# Side-chain swaps in a minibinder for a PemK/MazF toxin

An arginine reaches out from a strand of the target, a positive charge with negatively charged aspartates for neighbours. It belongs to a PemK/MazF family toxin from a type II toxin-antitoxin system of Halobacteria, and facing it is a helical minibinder of 92 residues. All structures and binding effects described here are inferred by computation, not observed in experiments.

Target: MTPHRGDIVRVDLGGPDDDDTRGSELYKSRRAVVIQNDTGNKFCPTTIVAPLSKGHTEYPFHINLPGSMAELEVDSHVQLDQIRTVDIENRITDHFGRVTDSQLADIDDAIRVSLGLLDR

Starting binder: GKELLRQLKEAHKVLSSALAKYDDEEDDAVDAAKSSKEYKEARKQFRKENPAYDRGREVMNEFVLNQREIEEDPALGRDMLRRMRKAAREAQ

The two are predicted to dock like this:
């Protein structure tokens, strides 16, 4: 089950006792947006996701998504400061839909902010 | 064409709404899990206990994973539309 960039998926991020979860990192089950390129999604056992949290945010490395989307139940934001590599087979359980091309472009900008890839 | 695309988008929303209560209940059921292995086992058990949800999630996953192909081929689109509508009725 190969995810595509921009897909909104359910991810099991682990629990408090899981070796993969530390400090302020998110854990438990979360919806997330796939941000890895599709060549990697097709040929690697892992992908890279940015988790969603409920509510509106003002941070430039978060992207707000409206709860009116079929893929969501409430207003949410994509957290590009919490990106994580996850095993596709063992951690991605479901697919809800896909962000729009405009939303994906906003996500690209937020990735650049979060990773310090702004203009020189 | 355009009407079928509209119907697919509506069926996606209707099926998403029908599954939403189960999505929340499944997340609650796995909330006590303390490792990735425990999450996987708890999800398997939840879906075994809720077969209409299991079938609905499978149909939705297939739609999302193949959305471009389904939207570009009217035969695939009509088949998926029928399947999503059936899954929504069964999960309600």
């Amino acid at each position: 089950m190969t995810p595509h960039r921009g897909d909104i998926v359910r991810v099991d991020l682990g629990g408090p006792d899981d070796d993969d979860t530390r400090g302020s990192e998110l854990y438990k089950s979360r919806r997330a947006v796939v941000i890895q390129n599709d060549t990697g999604n097709k040929f690697c056992p892992t992908t890279i996701v940015a988790p969603l949290s409920k509510g509106h945010t003002e941070y430039p490395f978060h992207i707000n998504l409206p709860g009116s989307m079929a893929e969501l139940e409430v207003d949410s934001h994509v957290q590009l400061d919490q990106i994580r590599t996850v095993d596709i087979e063992n951690r991605i359980t479901d697919h809800f839909g896909r962000v729009t091309d405009s939303q994906l472009a906003d996500i690209d900008d937020a990735i650049r902010v979060s990773l310090g890839l702004l203009d020189r | 064409g355009k009407e079928l695309l509209r119907q697919l988008k509506e069926a996606h929303k209707v099926l998403s709404s029908a599954l939403a209560k189960y999505d929340d209940e499944e997340d609650d059921a796995v909330d006590a899990a303390k490792s990735s292995k425990e999450y996987k086992e708890a999800r398997k058990q939840f879906r075994k206990e809720n077969p209409a949800y299991d079938r609905g999630r499978e149909v939705m996953n297939e739609f999302v994973l193949n959305q471009r192909e389904i939207e570009e081929d009217p035969a695939l689109g009509r088949d998926m539309l029928r399947r999503m509508r059936k899954a929504a009725r069964e999960a309600q």

Each mutant makes one swap in the incumbent, the best binder design so far.

1. With tyrosine in place of His12, predicted affinity falls. On the binder's first helix, the histidine rests against the target's Ala70 and Glu71 and hydrogen-bonds to the backbone of its Phe96. A longer ring may not fit there, though the mutant cannot be placed reliably enough to tell.

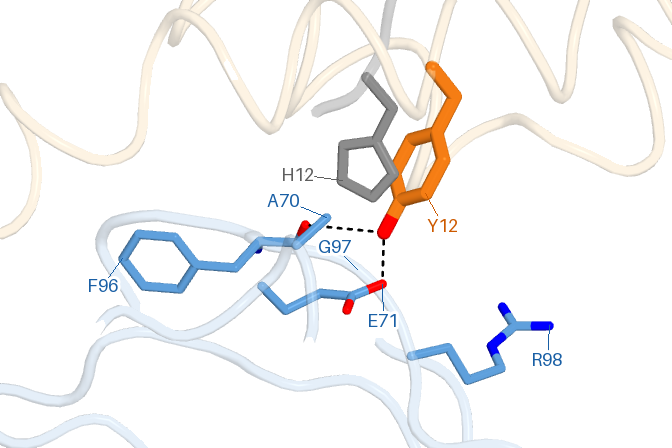
Tyrosine (orange) in place of His12 (gray), with target residues including Ala70, Glu71 and Phe96 in blue. These views use one predicted model apiece and draw its polar contacts as dashes; the discussion ignores those that don't recur across predictions.

2. Tyrosine in place of Arg47 is expected to hurt. This second-helix arginine forms a salt bridge with the target's Asp94 while lying near the target's positive Arg10. The mutant's pose is uncertain, but the result suggests that the attraction outweighs the repulsion.

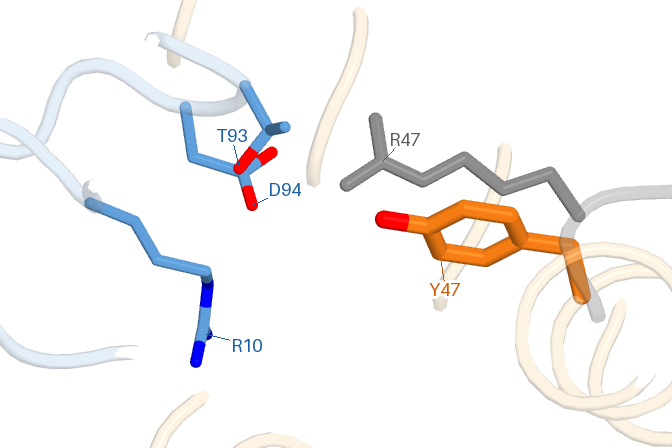
Tyrosine in place of Arg47, beside target Arg10, Thr93 and Asp94.

3. Put tryptophan in place of Arg43, and predicted affinity falls sharply. Despite also sitting near target Arg10, this second-helix arginine pairs with the target's Asp12, hydrogen-bonds to its Ser29 and leans on its Thr93. A bulky, neutral ring probably cannot do those jobs, although no dependable structure emerges.

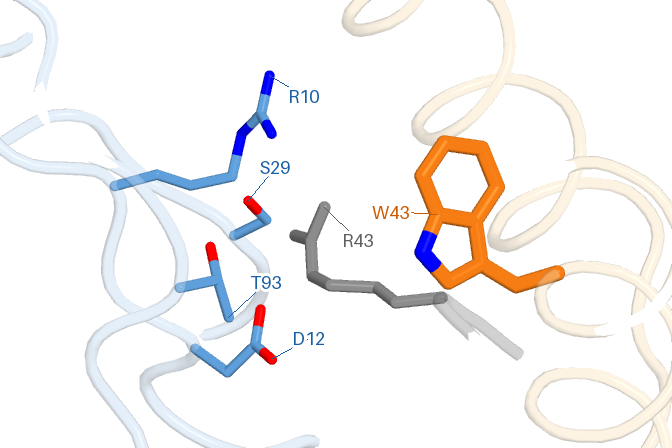
Tryptophan in place of Arg43, overlaid on the earlier pose with target Arg10, Asp12, Ser29 and Thr93.

4. Methionine in place of Arg57 lowers predicted affinity. From the third helix, the arginine lies against the target's Asp94 and Phe96, forming a salt bridge to the former and a hydrogen bond to the target's His95 backbone. Methionine's position is unresolved, but it has neither the charge nor a side-chain donor.

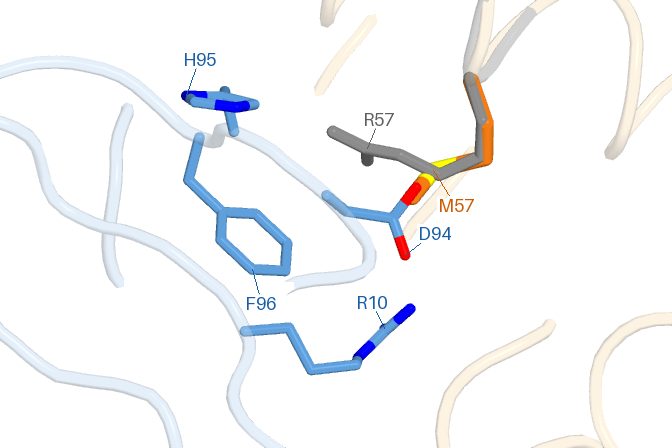
Methionine in place of Arg57, overlaid on the earlier pose with target Asp94, His95 and Phe96.

5. Histidine in place of Arg47 is expected to hurt. Its contacts cannot be modelled with confidence. Shorter than arginine and mostly uncharged, histidine presumably gives up the salt bridge to target Asp94, as tyrosine would.

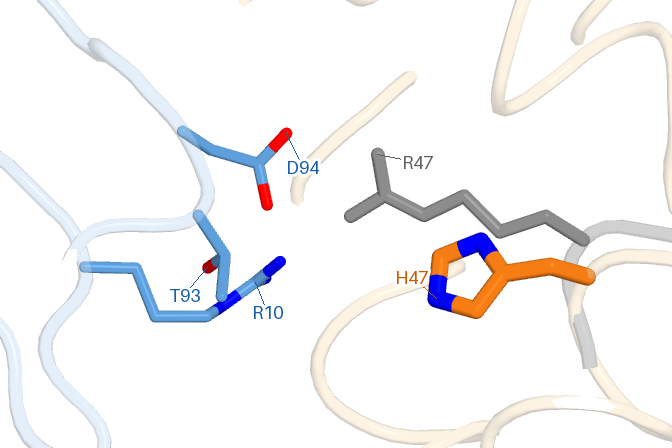
Histidine in place of Arg47, overlaid on the earlier pose with target Arg10, Thr93 and Asp94.

6. With isoleucine in place of His12, predicted affinity falls. The mutant's geometry is unclear, but a hydrocarbon side chain cannot hydrogen-bond to the target's Phe96 backbone. Together with tyrosine, it suggests that this spot prefers a compact polar ring.

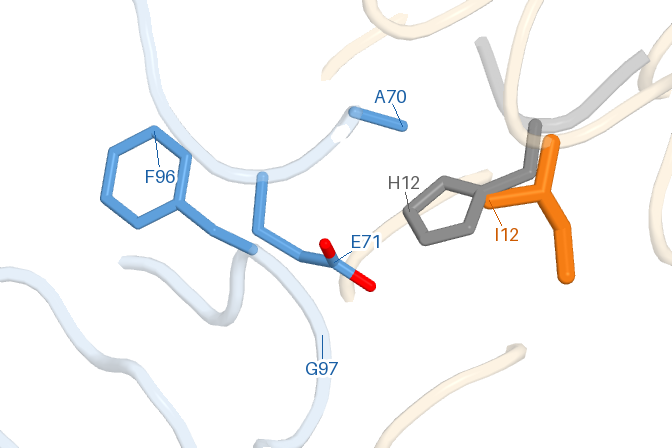
Isoleucine in place of His12, near target Ala70, Glu71 and Phe96.

7. Alanine in place of Ser36 leaves predicted affinity about level. The serine, early in the second helix, hydrogen-bonds to the target's Asp18 and Arg91, whereas alanine only grazes the target's Pro16 and Tyr27. Binder Asp31 also loses its salt bridge to target Lys28. These links apparently add little, and the starting design remains the incumbent.

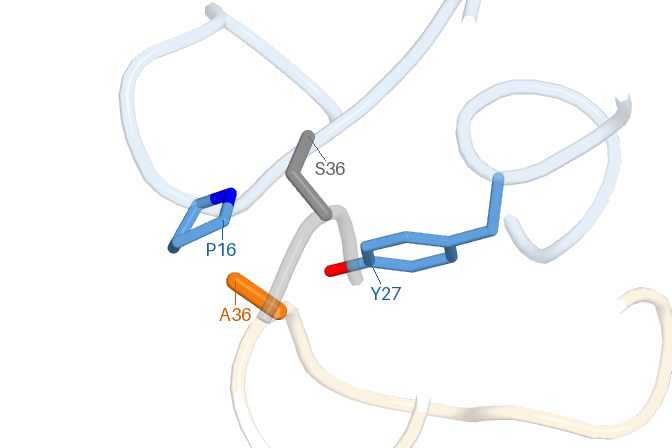
Alanine in place of Ser36, with the old binder overlaid on the new pose near target Pro16 and Tyr27.

8. Asparagine in place of Arg57 is expected to hurt. No trustworthy pose results, but a short, neutral amide cannot reproduce the salt bridge to target Asp94. As with methionine, the missing charge is a plausible cause.

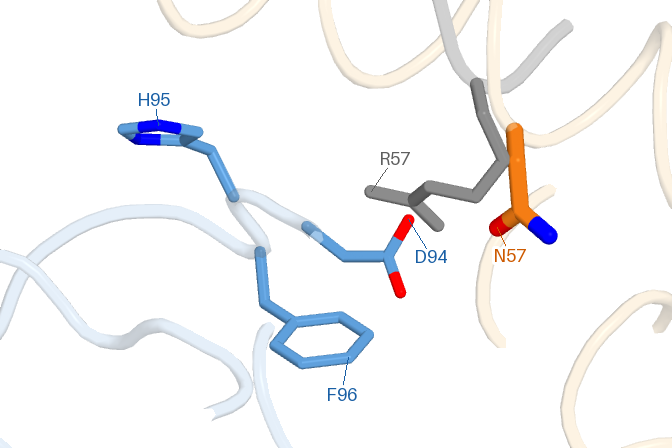
Asparagine in place of Arg57, alongside target Asp94, His95 and Phe96.

9. With arginine in place of Met60, predicted affinity rises sharply. The third-helix methionine merely brushes the target's His95 and Phe96, while arginine settles against Phe96 and forms a salt bridge with target Asp94. Length and charge together probably explain the gain, though other contacts shift too, including a lost bridge between binder Asp31 and target Lys28. This mutant becomes the incumbent.

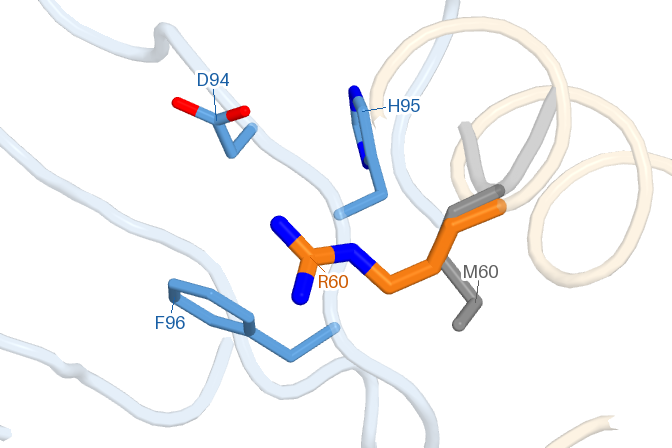
Arginine in place of Met60, with target Asp94, His95 and Phe96.

10. Tyrosine in place of Arg60 is expected to hurt badly. It removes the charge that pairs with target Asp94, and its rigid ring may fit poorly beside target Phe96. With the pose uncertain, that remains conjecture.

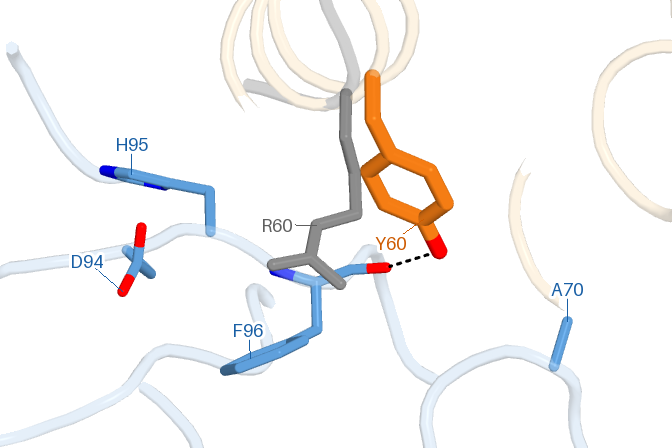
Tyrosine in place of Arg60, near target Ala70, Asp94, His95 and Phe96.

11. Put lysine in place of Arg57, and predicted affinity falls. Lysine keeps the salt bridge to target Asp94, but lacks the incumbent's hydrogen bond to the target's Thr93 backbone and brings its charge near target Arg10. Binder Arg43 loses contacts as well. Charge alone seems insufficient, so arginine's broad, hydrogen-bonding tip may matter.

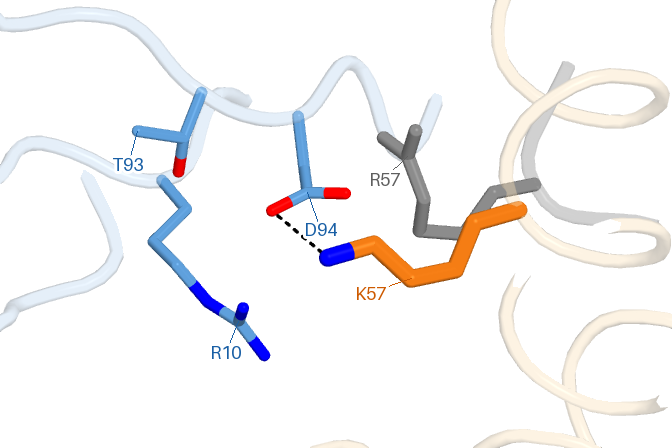
Lysine in place of Arg57, beside target Arg10, Thr93 and Asp94.

12. Asparagine in place of Tyr39 makes little predicted difference. At this second-helix position, both residues touch and hydrogen-bond to target Asp12, which may be why the swap is tolerated. The ring's contact with target Tyr27 goes, as does binder Arg43's bridge to Asp12, but new backbone hydrogen bonds with target Asp17 and Asp18 may compensate. Tyr39 stays.

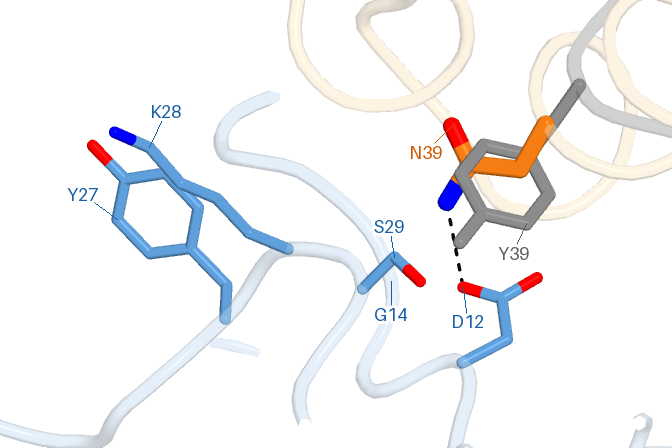
Asparagine in place of Tyr39, among target Asp12, Gly14, Tyr27 and Ser29.

13. Glutamine in place of Arg60 lowers predicted affinity. It only skims the target's His95 and Phe96 and has no charge to offer target Asp94. Polarity by itself appears to be a poor substitute.

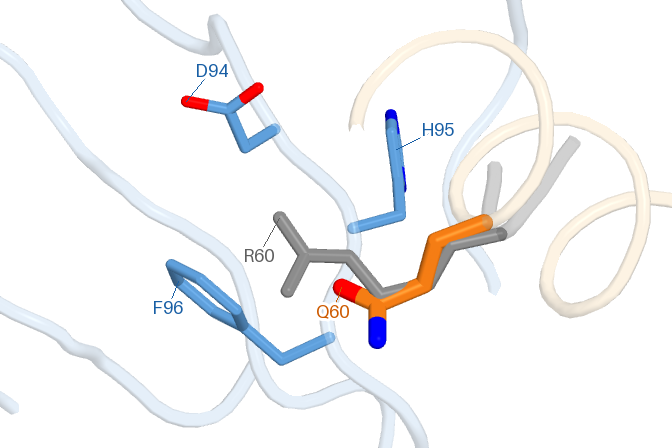
Glutamine in place of Arg60, alongside target Asp94, His95 and Phe96.

14. Isoleucine in place of Arg60 is expected to hurt. Contact with target Phe96 survives, but the salt bridge to target Asp94 does not. Methionine, tyrosine, glutamine and isoleucine all trail arginine here, which points to a role for positive charge.

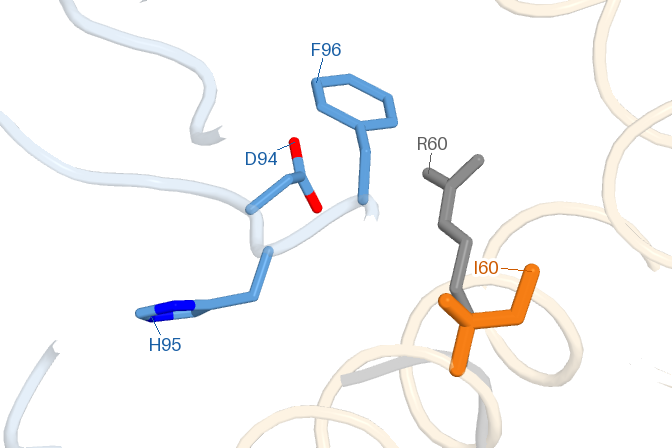
Isoleucine in place of Arg60, with target Asp94, His95 and Phe96.

15. With histidine in place of Asp24, predicted affinity is essentially unchanged. The first-helix aspartate sits near the target's similarly charged Glu73, which histidine instead touches and hydrogen-bonds to. That looks favorable, but contacts lost with target Tyr27 may offset it. The swap is not kept.

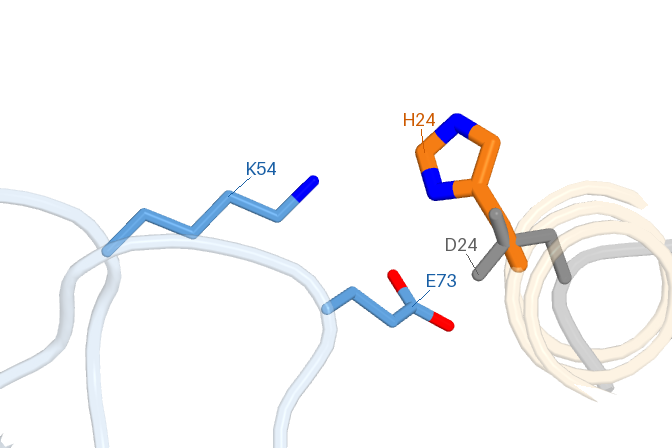
Histidine in place of Asp24, near target Lys54 and Glu73.

16. Asparagine in place of Asp31 is expected to help. In the incumbent, this first-helix aspartate hardly engages the target. Asparagine nestles against target Lys28 and hydrogen-bonds to the backbone of target Ser29, perhaps because an amide can donate a hydrogen bond where a carboxylate cannot. The swap joins Arg60 in a new incumbent.

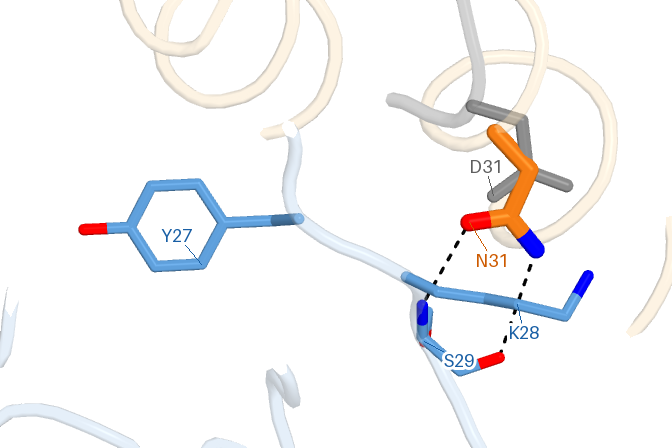
Asparagine in place of Asp31, beside target Tyr27, Lys28 and Ser29.

17. With alanine in place of Asp23, predicted affinity falls steeply. The first-helix aspartate holds target Arg10 through a salt bridge and a backbone hydrogen bond, while alanine scarcely reaches it. The binder's nearby Glu26 and Asp27 apparently cannot cover the loss.

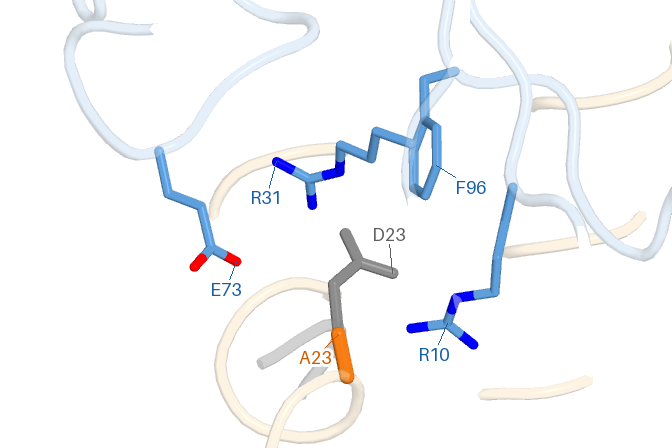
Alanine in place of Asp23, with target Arg10, Arg31, Glu73 and Phe96.

18. Isoleucine in place of Glu26 lowers predicted affinity. The swap removes a negative charge near target Asp94, but trades a salt bridge with target Arg10 for a glancing contact. Binder Tyr39 and Arg43 also lose hydrogen bonds to target Ser29. Those losses seem to exceed any relief from repulsion.

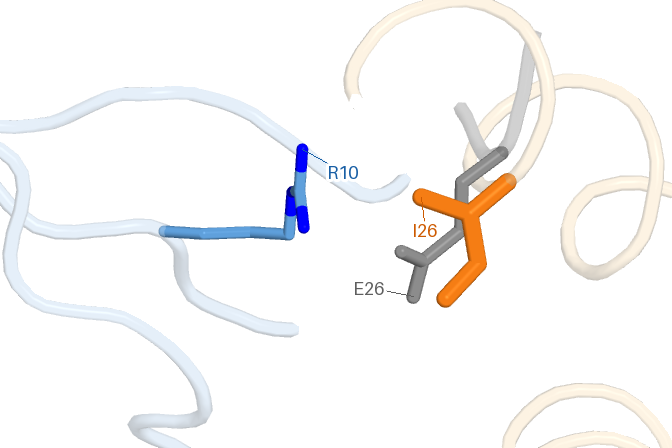
Isoleucine in place of Glu26, next to target Arg10.

19. Phenylalanine in place of Leu65 is expected to hurt. The third-helix leucine sits against the target's Met1 and His95, whereas the ring meets the target's Met1 and Thr2. Binder Asn61 also stops resting on His95, so looser packing around that histidine is a likely cost.

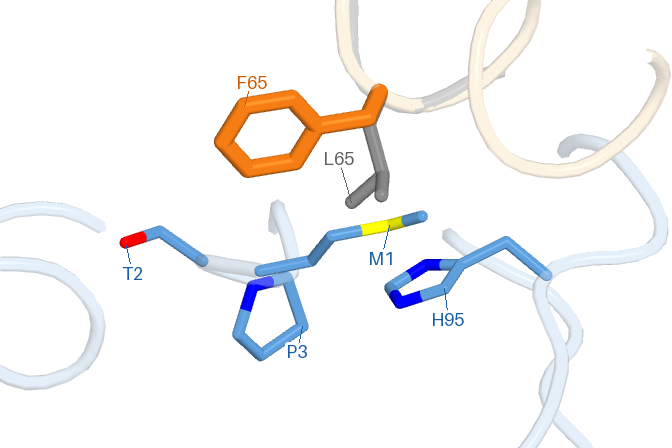
Phenylalanine in place of Leu65, among target Met1, Thr2, Pro3 and His95.

The best design overall carries arginine in place of Met60 and asparagine in place of Asp31. Its interface is modelled with confidence, and its predicted binding is far better than the starting design's.

Final binder: GKELLRQLKEAHKVLSSALAKYDDEEDDAVNAAKSSKEYKEARKQFRKENPAYDRGREVRNEFVLNQREIEEDPALGRDMLRRMRKAAREAQ

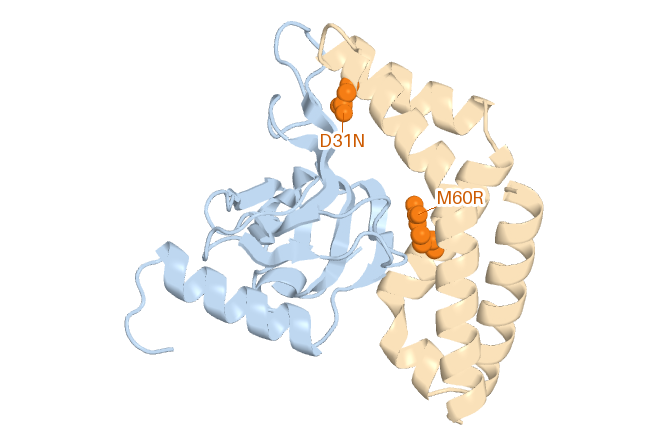
The final complex, with the target pale blue, the binder pale orange and the changed side chains, Arg60 and Asn31, as orange spheres.

## What this target wants from a binder

The predictions favor matched charges. The target's Arg10 wants acidic partners on the binder's first helix, Asp23 especially and Glu26 too. The target's aspartates want binder arginines: Arg43 for Asp12, and Arg47 and Arg57 for Asp94. Arginine is also strongly favored at binder position 60, although the final model shows it against target Phe96 without the earlier salt bridge, so the reason is not settled.

Around these charges, the models prefer binder side chains that fit closely: histidine at 12 and asparagine at 31 to hydrogen-bond with the target's backbone, and leucine at 65 to cover the target's Met1 and His95. Binder positions 24, 36 and 39 each tolerate the one alternative tried.

The predictions argue against neutralizing the partners of the target's Arg10, Asp12 and Asp94, even where a like charge sits nearby. They also disfavor lysine as a stand-in for binder Arg57, and the large aromatic replacements tried at binder positions 12, 43, 47, 60 and 65.